Interviewer: The target is a bacterial TetR family transcriptional regulator: MASGRKKSFDENTALNAAMAVFWQKGYVGATLMDLTTRMGINKPSMYSAFGNKEALFVKATQCYIDTKMTPHMELLFEEGVAFKQRLKNHMMSIVSMQCAPEHAKGCYLALCQSELVSGDIPEQAEQILKEADLMPSKLYTELFKNDAEAIALGLNKNAEANGLSIYTLLKGTASMARSGIDKSQLEYSIDSIIAGISIH

The starting antibody Fv is: VH: EVQLVESGGGLVQPDGSLRLSCAVSGYSFFYLASDNWIRQTPGKGLEWVASVTPDDEEYYNPSVKGRITISRDGSKNTFYLQMNSLRAEDTAVYYCAKRYLTPELRVKFVWGQGTLVTVSS VL: DIQLTQSPSSLSASVGDRVTITCRASKSIVLNPLTSLNWYQQKPGRAPKLLIYAASKLQSGVPSRFSGSGSGTDFTLTISSLQPEDFATYYCQQLRKYTVTFGQGTKVEIK

Predicted starting complex, target first:
């Protein structure tokens, strides 16, 4: 039986390592060798702890959503901060992560979603990525519809268009961050979109 | 839909230890998740025990701090309650619960079925 | 530390009655998606069932005879016309970021 190699690794650390590989290379671009090397475990140990590549990807995607998106969402609802500033703080927090040197540039989800057109993504992973692609503009739409300050500003009248505009820009900033555009340059785009929703 | 199942309850001696587990299944895209333990002493009300965030921040009811530890394992979709130095007043049904926010900004607080812990000599 | 005090601790009512339960917070509650005032129904041997979230929003699948109201420190659960299945214990709950507080409960009994 295993010589103790399985007992010598932390599954949470390995999962975060897998997440980092998918963040850098996408689903299709991440080979099993890339994954096992970065995770510091062999293939049998990976299968035993996480399942196949598809199962690992599902877990890594959940890890990304739970650990990398939560701080950004908290900023949307910060007490004592005006609506437009909360929205800017949220968007700048996301862009800061997209540009950060500590991990891959851009957005894990946006990169993996760009691979959907290849046809090389398994059905389970494809379903998660498609679901994830639809939900943020819905979130922003509901924010504009229901936030008391957004309503007072009249931003609920165009909530769907406003929500789509925010999400569209954040997908764009993720792409631009991968191309090396820095946070300060992307801030101008964020200021512009927030000013633009204010006109209508 | 997210579903939760507790395990690990049972009879334990005073000053003993017990670890409860909560298995989380079902996938749902959500925000602002936290994992929670709530207990209910027979014939009494609900009492929050502990919460843990995806960032591994831990929050405790002052009445249990120092004896009880919450933890999570994201790779297994499981979180735990480690209880040490158990006393008769820790006898309760223990519920796990997951708090999260849907994309529609709707608060969800989803409960397991509960597991009974009895501290008795 | 926020404390939630429910009133009354118990009540007796008949089918068809209007029932009102109050929950008073020791500190003002400012509602947003991170901070919620919820109402639960619990029957013996079962996990609590969410009825109302964000003080006034009806949970999906909950009958419209249940309603919630209030702000600041004072919150109310109302059952407009009590049904046989509504005899249970009711709890208010505050979620404040990642901490949780419950009221002591209100038992609604058949008269």
């Amino acid at each position: 039986m295993a010589s103790g190699r399985k007992k010598s690794f932390d599954e949470n650390t390995a999962l975060n390592a897998a997440m980092a590989v998918f963040w850098q290379k996408g689903y299709v671009g991440a080979t099993l060798m890339d994954l096992t090397t970065r995770m510091g475990i062999n293939k049998p140990s990976m299968y035993s702890a996480f399942g196949n590549k598809e199962a690992l990807f599902v877990k890594a995607t959940q890890c990304y959503i739970d650990t990398k998106m939560t701080p950004h969402m908290e900023l949307l609802f910060e007490e004592g901060v005006a609506f437009k500033q909360r929205l800017k703080n949220h968007m700048m927090s996301i862009v800061s992560m997209q540009c950060a040197p500590e991990h891959a540039k851009g957005c894990y989800l946006a990169l993996c979603q760009s691979e959907l057109v290849s046809g090389d993504i398994p059905e389970q992973a494809e379903q998660i990525l498609k679901e994830a692609d639809l939900m943020p503009s819905k979130l922003y739409t509901e924010l504009f519809k229901n936030d008391a300050e957004a309503i007072a500003l009249g931003l609920n009248k165009n909530a769907e268009a406003n929500g789509l505009s925010i999400y569209t820009l954040l997908k764009g900033t993720a792409s631009m961050a991968r191309s090396g555009i820095d946070k300060s340059q992307l801030e101008y785009s964020i200021d512009s979109i927030i000013a633009g929703i204010s006109i209508h | 839909e997210v579903q939760l199942v507790e395990s690990g309850g049972g009879l334990v001696q005073p000053d003993g230890s017990l670890r409860l587990s909560c298995a989380v299944s079902g996938y749902s895209f959500f925000y602002l998740a936290s994992d929670n333990w709530i207990r209910q002493t027979p014939g009494k009300g609900l009492e929050w025990v502990a919460s843990v965030t995806p960032d591994d921040e831990e929050y405790y009811n002052p009445s249990v701090k120092g004896r009880i530890t919450i933890s999570r394992d994201g790779s297994k979709n499981t979180f735990y309650l480690q209880m040490n130095s158990l006393r008769a007043e820790d006898t309760a049904v223990y519920y796990c619960a997951k708090r999260y926010l849907t994309p529609e900004l709707r608060v969800k607080f989803v409960w397991g079925q509960g597991t009974l812990v009895t501290v008795s000599s | 530390d926020i404390q939630l005090t429910q009133s009354p601790s118990s009540l007796s009512a008949s089918v068809g009655d209007r029932v009102t339960i109050t929950c008073r917070a020791s500190k003002s509650i400012v509602l947003n998606p991170l901070t919620s005032l919820n109402w639960y129904q619990q029957k013996p041997g079962r996990a609590p069932k969410l009825l109302i979230y964000a003080a006034s929003k009806l949970q999906s699948g909950v009958p419209s005879r249940f309603s919630g109201s209030g702000s600041g420190t004072d919150f109310t659960l109302t059952i407009s016309s009590l049904q046989p299945e509504d005899f249970a214990t009711y709890y208010c709950q505050q979620l404040r970021k990642y901490t949780v507080t419950f009221g002591q409960g209100t038992k609604v009994e058949i008269k």

Where do they meet?

Designer: On a mostly helical surface, where hydrophobic residues such as Ile65, Met73, Phe77, Met135 and Leu139 lie among charged ones. Antibody residues are labelled heavy or light and numbered sequentially along each chain; unlabelled residues are the target's. All structures and outcomes here are computed predictions, not laboratory measurements. Each variant is compared with the baseline, the best design so far.

Interviewer: What happens with heavy Phe30Met and Tyr31Arg, in CDR-H1?

Designer: The pair is predicted to be damaging. Heavy Tyr31 rests against Met69, Met73 and Leu139, whereas arginine reaches Ile65 and Met73. A charge probably suits this greasy patch poorly. Heavy position 30 makes little contact either way.

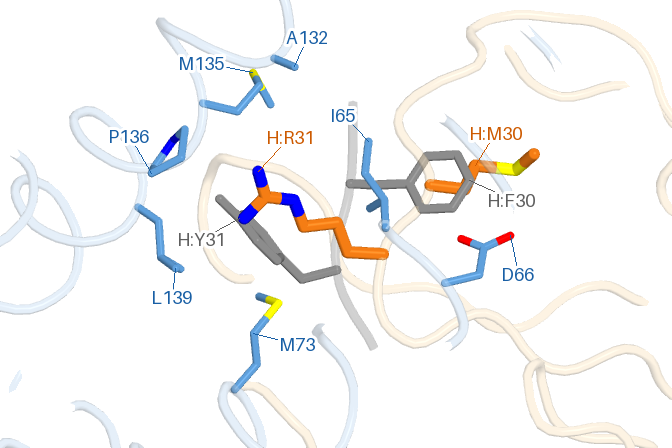
Heavy Tyr31Arg and Phe30Met near Ile65, Met73 and Leu139, with old side chains gray, new ones orange and target residues blue. Each close-up shows one of several predicted models, with close polar atoms joined by dashes; the text counts only contacts that most of the models share.

Interviewer: And heavy Ser28Tyr with Phe30Gly?

Designer: This is predicted to be advantageous, and becomes the baseline. Heavy position 28, previously without steady contact, gains a backbone hydrogen bond to Gln62, and heavy Tyr27 bonds to Asp66. Glycine may let the loop settle differently.

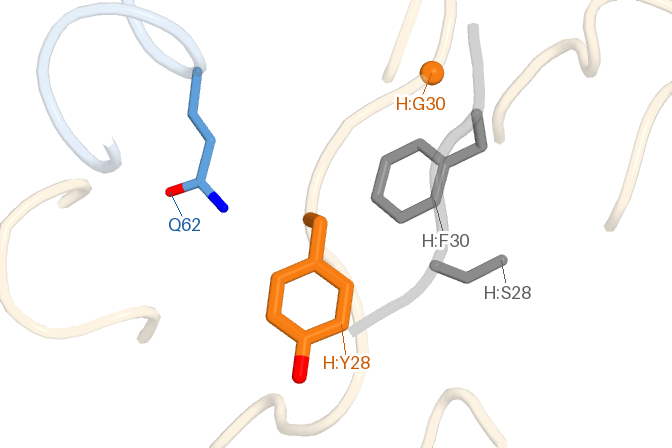
Heavy Ser28Tyr and Phe30Gly near Gln62, with the old binder overlaid on the new pose.

Interviewer: Heavy Pro54Glu with light Thr35Pro?

Designer: They are predicted to be severely damaging. The CDR-H2 glutamate hydrogen-bonds to Thr70 but puts a negative charge beside Asp66, where proline simply packed. Repulsion is plausible, though the new CDR-L1 proline could also disturb its loop.

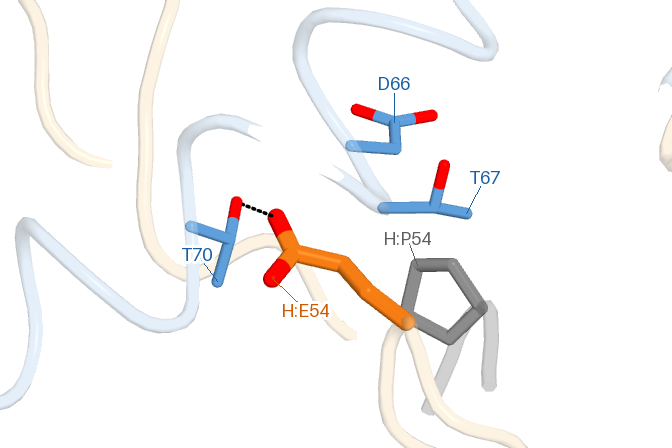
Heavy Pro54Glu beside Asp66, Thr67 and Thr70.

Interviewer: Heavy Leu105Glu with light Arg96Ile?

Designer: The variant is predicted to be tolerated, so the baseline stays. In CDR-H3, glutamate gives up packing on Leu139 for a hydrogen bond to Asn146. CDR-L3 loses its salt bridge to Glu79, which appears dispensable.

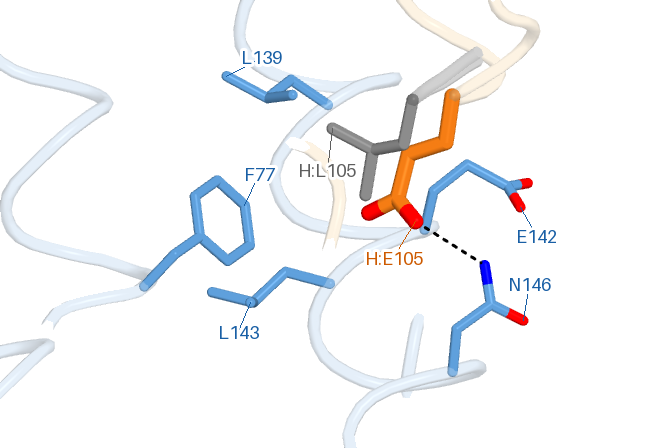
Heavy Leu105Glu among Leu139, Glu142 and Asn146.

Interviewer: Heavy Tyr28Ser with Phe29Asn?

Designer: That is predicted to be tolerated, without displacing the baseline. The Gln62 bond goes, as does heavy Phe29's packing on Ile65, Ile128, Glu131 and Met135. New backbone bonds elsewhere, to Thr70 and Asn12, may compensate.

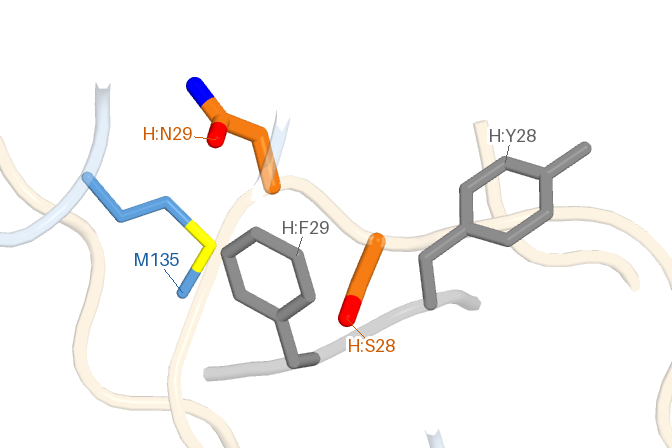
Heavy Phe29Asn and Tyr28Ser near Met135, with the old binder overlaid on the new pose.

Interviewer: Heavy Glu104Asp with light Arg96His?

Designer: These edits are predicted to be advantageous, and both carry forward. The shorter CDR-H3 acid only grazes Lys138, much as before, and histidine drops the Glu79 salt bridge. The contacts do not explain the gain.

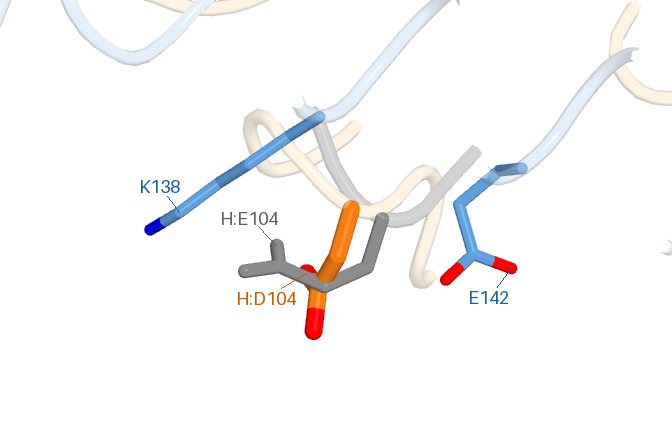
Heavy Glu104Asp near Lys138 and Glu142.

Interviewer: Heavy Asp55Arg with Thr102Asp?

Designer: The combination is predicted to be tolerated, and is not kept. Where the CDR-H2 aspartate made little contact, arginine forms a salt bridge with Glu74 and bonds to Asp66's backbone. CDR-H1's lost bonds to Gln62 and Asp66 may offset that. Heavy position 102, in CDR-H3, has no steady contact.

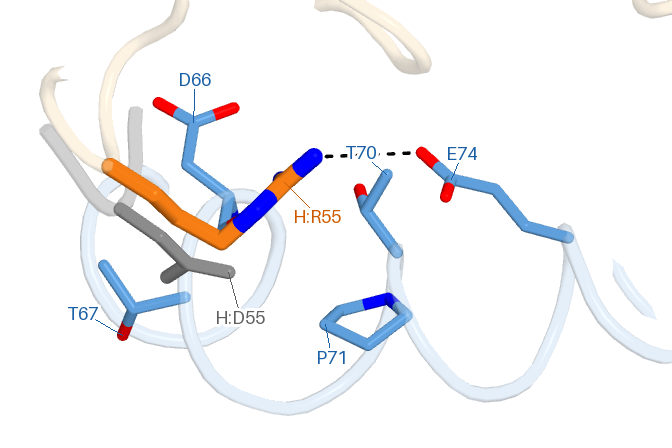
Heavy Asp55Arg near Asp66, Thr67 and Glu74.

Interviewer: Heavy Gly30Tyr with Tyr31Asn?

Designer: Here the change is predicted to be severely damaging. Asparagine bonds to Thr70 and touches Ile65, but abandons heavy Tyr31's packing on Met73, Met135 and Leu139. The ring added at heavy position 30 finds little to hold.

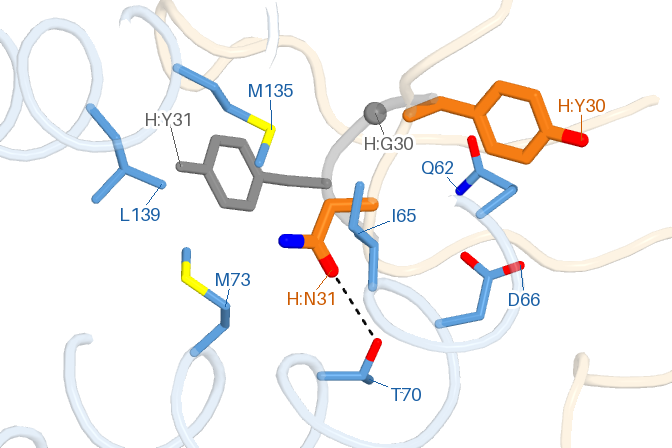
Heavy Tyr31Asn and Gly30Tyr near Ile65, Thr70, Met73 and Met135.

Interviewer: Heavy Leu32Phe with Thr102Asp?

Designer: This pair is predicted to be advantageous, giving a new baseline. The CDR-H1 leucine packed only on Glu74, while phenylalanine spans Thr70, Met73, Glu74 and Phe77. Heavy Tyr28 also gains bonds to Glu131 and Ile128's backbone. The broader ring is a likely contributor, though the aspartate, which brushes Met135, cannot be excluded.

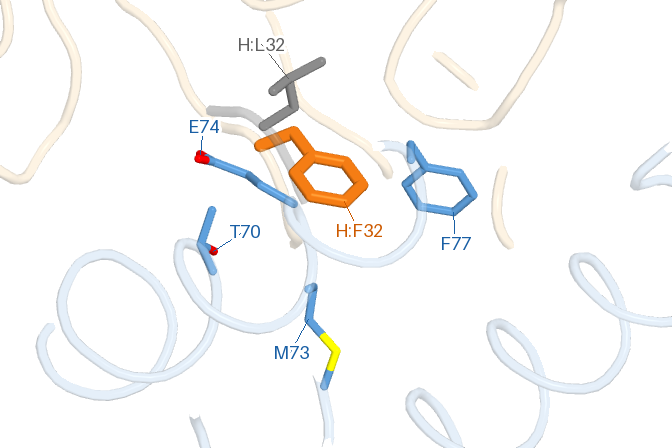
Heavy Leu32Phe against Thr70, Met73, Glu74 and Phe77.

Interviewer: Heavy Phe29Met with light Leu34Ile?

Designer: Together they are predicted to be tolerated, and the baseline holds. Flexible, hydrophobic methionine keeps phenylalanine's partners, including Ile65, Ile128 and Met135. The CDR-L1 isoleucine loses Glu74 but retains Phe77.

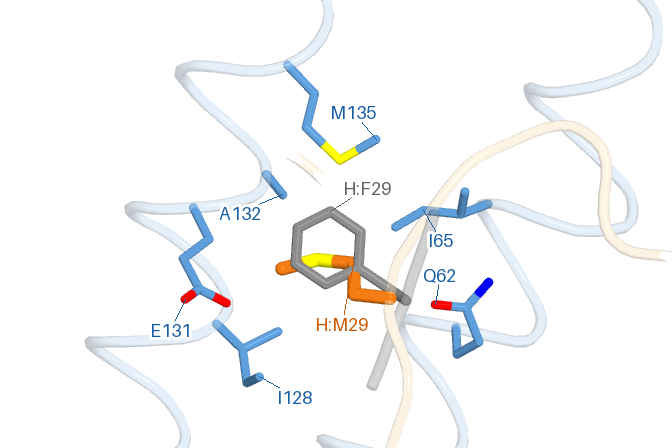
Heavy Phe29Met among Ile65, Ile128, Ala132 and Met135.

Interviewer: Heavy Tyr27Phe with Leu105Arg?

Designer: The result is predicted to be damaging. Without its hydroxyl, heavy position 27 trades the Asp66 bond for packing on Val58 and Ile128. Arginine forms a salt bridge with Glu142 but leaves Leu139. Tolerated variants also lose the Asp66 bond or the Leu139 contact, so heavy Tyr28's detachment from Ile128 and Glu131 may matter more.

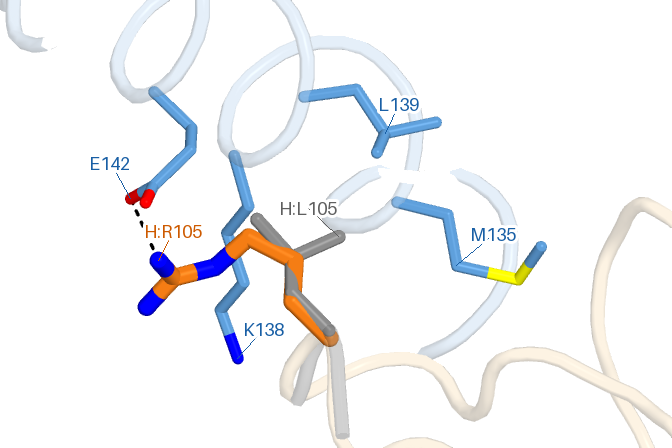
Heavy Leu105Arg near Lys138, Leu139 and Glu142.

Interviewer: Heavy Phe29Ile with light Leu34Tyr?

Designer: They are predicted to be damaging. Both residues keep their predecessors' partners, so the direct contacts do not explain it. Heavy Tyr28 comes away from Ile128, perhaps reflecting a subtly altered fit.

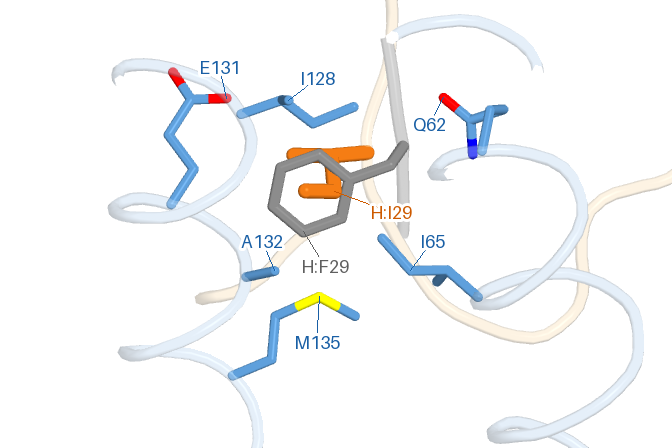
Heavy Phe29Ile among Ile65, Ile128, Ala132 and Met135.

Interviewer: Heavy Tyr27Arg with Gly30Asp?

Designer: This variant is predicted to be severely damaging. Arginine exchanges the Asp66 bond for a salt bridge to Glu131, aspartate adds no firm contact, and heavy Tyr28 loses Gln62 and Ile128. The loop may need glycine's freedom.

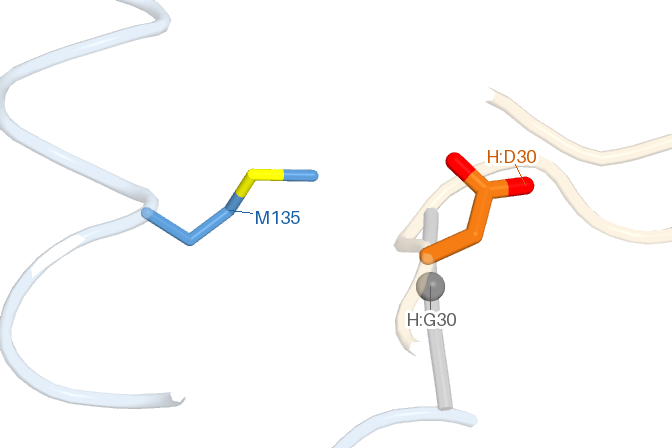
Heavy Gly30Asp near Met135.

Interviewer: Heavy Tyr28Phe with Leu105Tyr?

Designer: These are predicted to be severely damaging. Phenylalanine merely packs on Gln62, lacking the hydroxyl that could bond to Ile128 and Glu131. The bulkier tyrosine keeps Leu139 and Glu142 but loses Lys138. Either edit could be responsible.

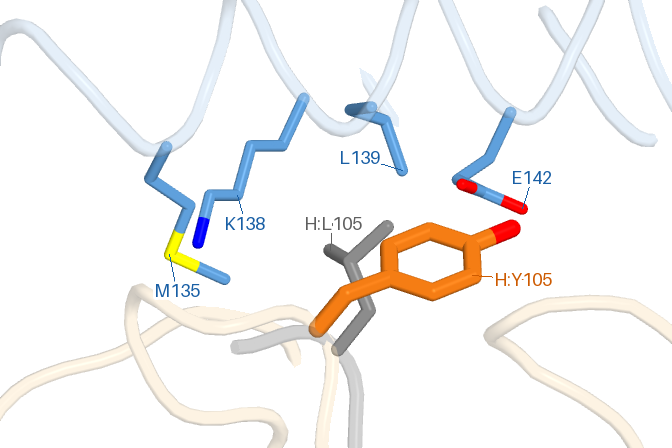
Heavy Leu105Tyr near Lys138, Leu139 and Glu142.

Interviewer: Heavy Gly30Arg with Phe32Leu?

Designer: The pairing is predicted to be severely damaging. Leucine keeps only Met73 from the ring's broad footprint, arginine just skims the surface, and heavy Tyr28 loses Gln62 and Ile128. Reduced packing and a constrained loop may both contribute.

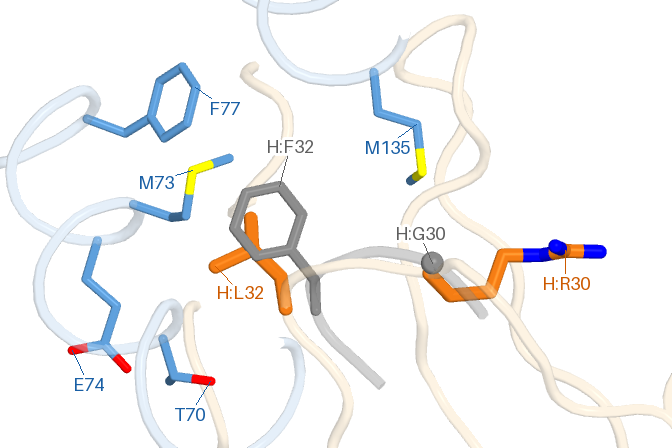
Heavy Phe32Leu and Gly30Arg near Thr70, Met73, Phe77 and Met135.

Interviewer: Heavy Tyr31Thr with Leu101Gly?

Designer: That is predicted to be severely damaging. Threonine leaves the patch running from Ile65 to Leu139, the CDR-H3 glycine loses Met135, and the antibody shifts position. Removing both large side chains probably takes away hydrophobic anchoring.

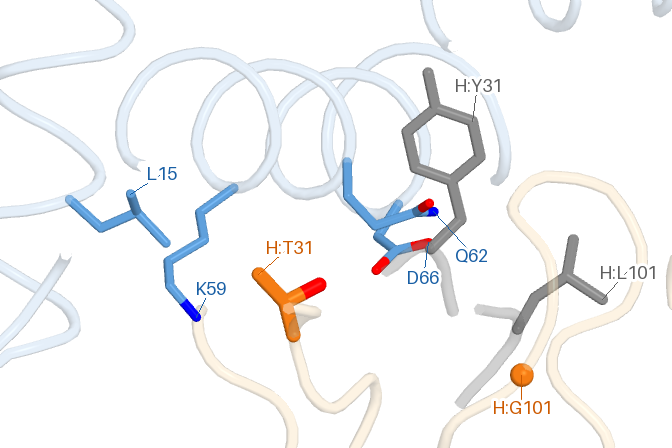
Heavy Tyr31Thr and Leu101Gly with Lys59, Gln62 and Asp66, the old binder overlaid on the new pose.

Interviewer: Heavy Pro54Ala with Leu105Ile?

Designer: The edits are predicted to be tolerated, leaving the baseline unchanged. Both are conservative in contact: alanine still packs on Asp66, and isoleucine keeps Lys138, Leu139 and Glu142 while adding Met135.

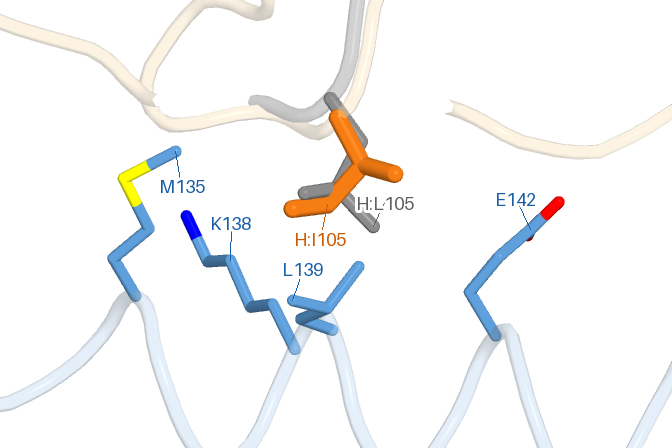
Heavy Leu105Ile against Met135, Lys138, Leu139 and Glu142.

Interviewer: Which design is best overall?

Designer: The one carrying heavy Ser28Tyr, Phe30Gly, Leu32Phe, Thr102Asp and Glu104Asp, plus light Arg96His. It is predicted to be far better than the start, with a confidently modelled interface: VH: EVQLVESGGGLVQPDGSLRLSCAVSGYYFGYFASDNWIRQTPGKGLEWVASVTPDDEEYYNPSVKGRITISRDGSKNTFYLQMNSLRAEDTAVYYCAKRYLDPDLRVKFVWGQGTLVTVSS VL: DIQLTQSPSSLSASVGDRVTITCRASKSIVLNPLTSLNWYQQKPGRAPKLLIYAASKLQSGVPSRFSGSGSGTDFTLTISSLQPEDFATYYCQQLHKYTVTFGQGTKVEIK

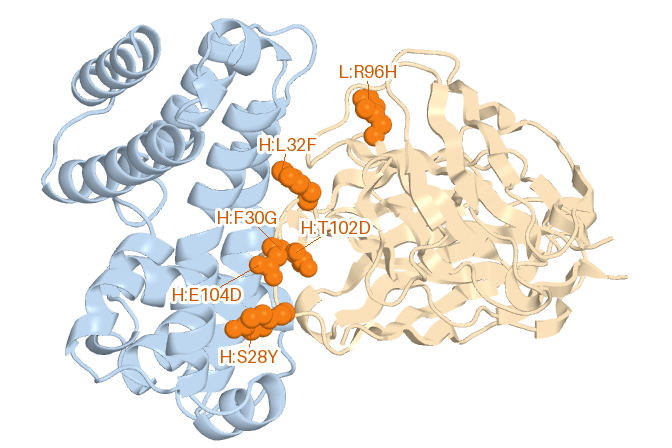
The final complex, with the target pale blue, the binder pale orange and changed side chains as orange spheres.

Interviewer: What does this target want from a binder?

Designer: The predictions favor an aromatic CDR-H1, though paired edits make individual credit uncertain. Heavy Tyr31 covers the methionine-rich patch, heavy Phe32 reaches Met73 and Phe77, and heavy Tyr27 and Tyr28 bond to the acidic rim. Every variant replacing heavy Tyr31 or Gly30 fares worse. Heavy position 29 packs well as phenylalanine or methionine, though it is less demanding.

Around that core, they favor small, uncharged heavy position 54, leucine at heavy 101, and leucine or isoleucine at heavy 105. In the final model, light Pro33 and Leu34 cover Phe77, heavy Asp104 forms a salt bridge with Lys138, and light His96 bonds to Glu79. They argue against an acid beside Asp66, and against trading CDR-H1's rings for small or charged side chains at heavy 27, 31 or 32. No variant whose edit creates a new salt bridge improves on its baseline.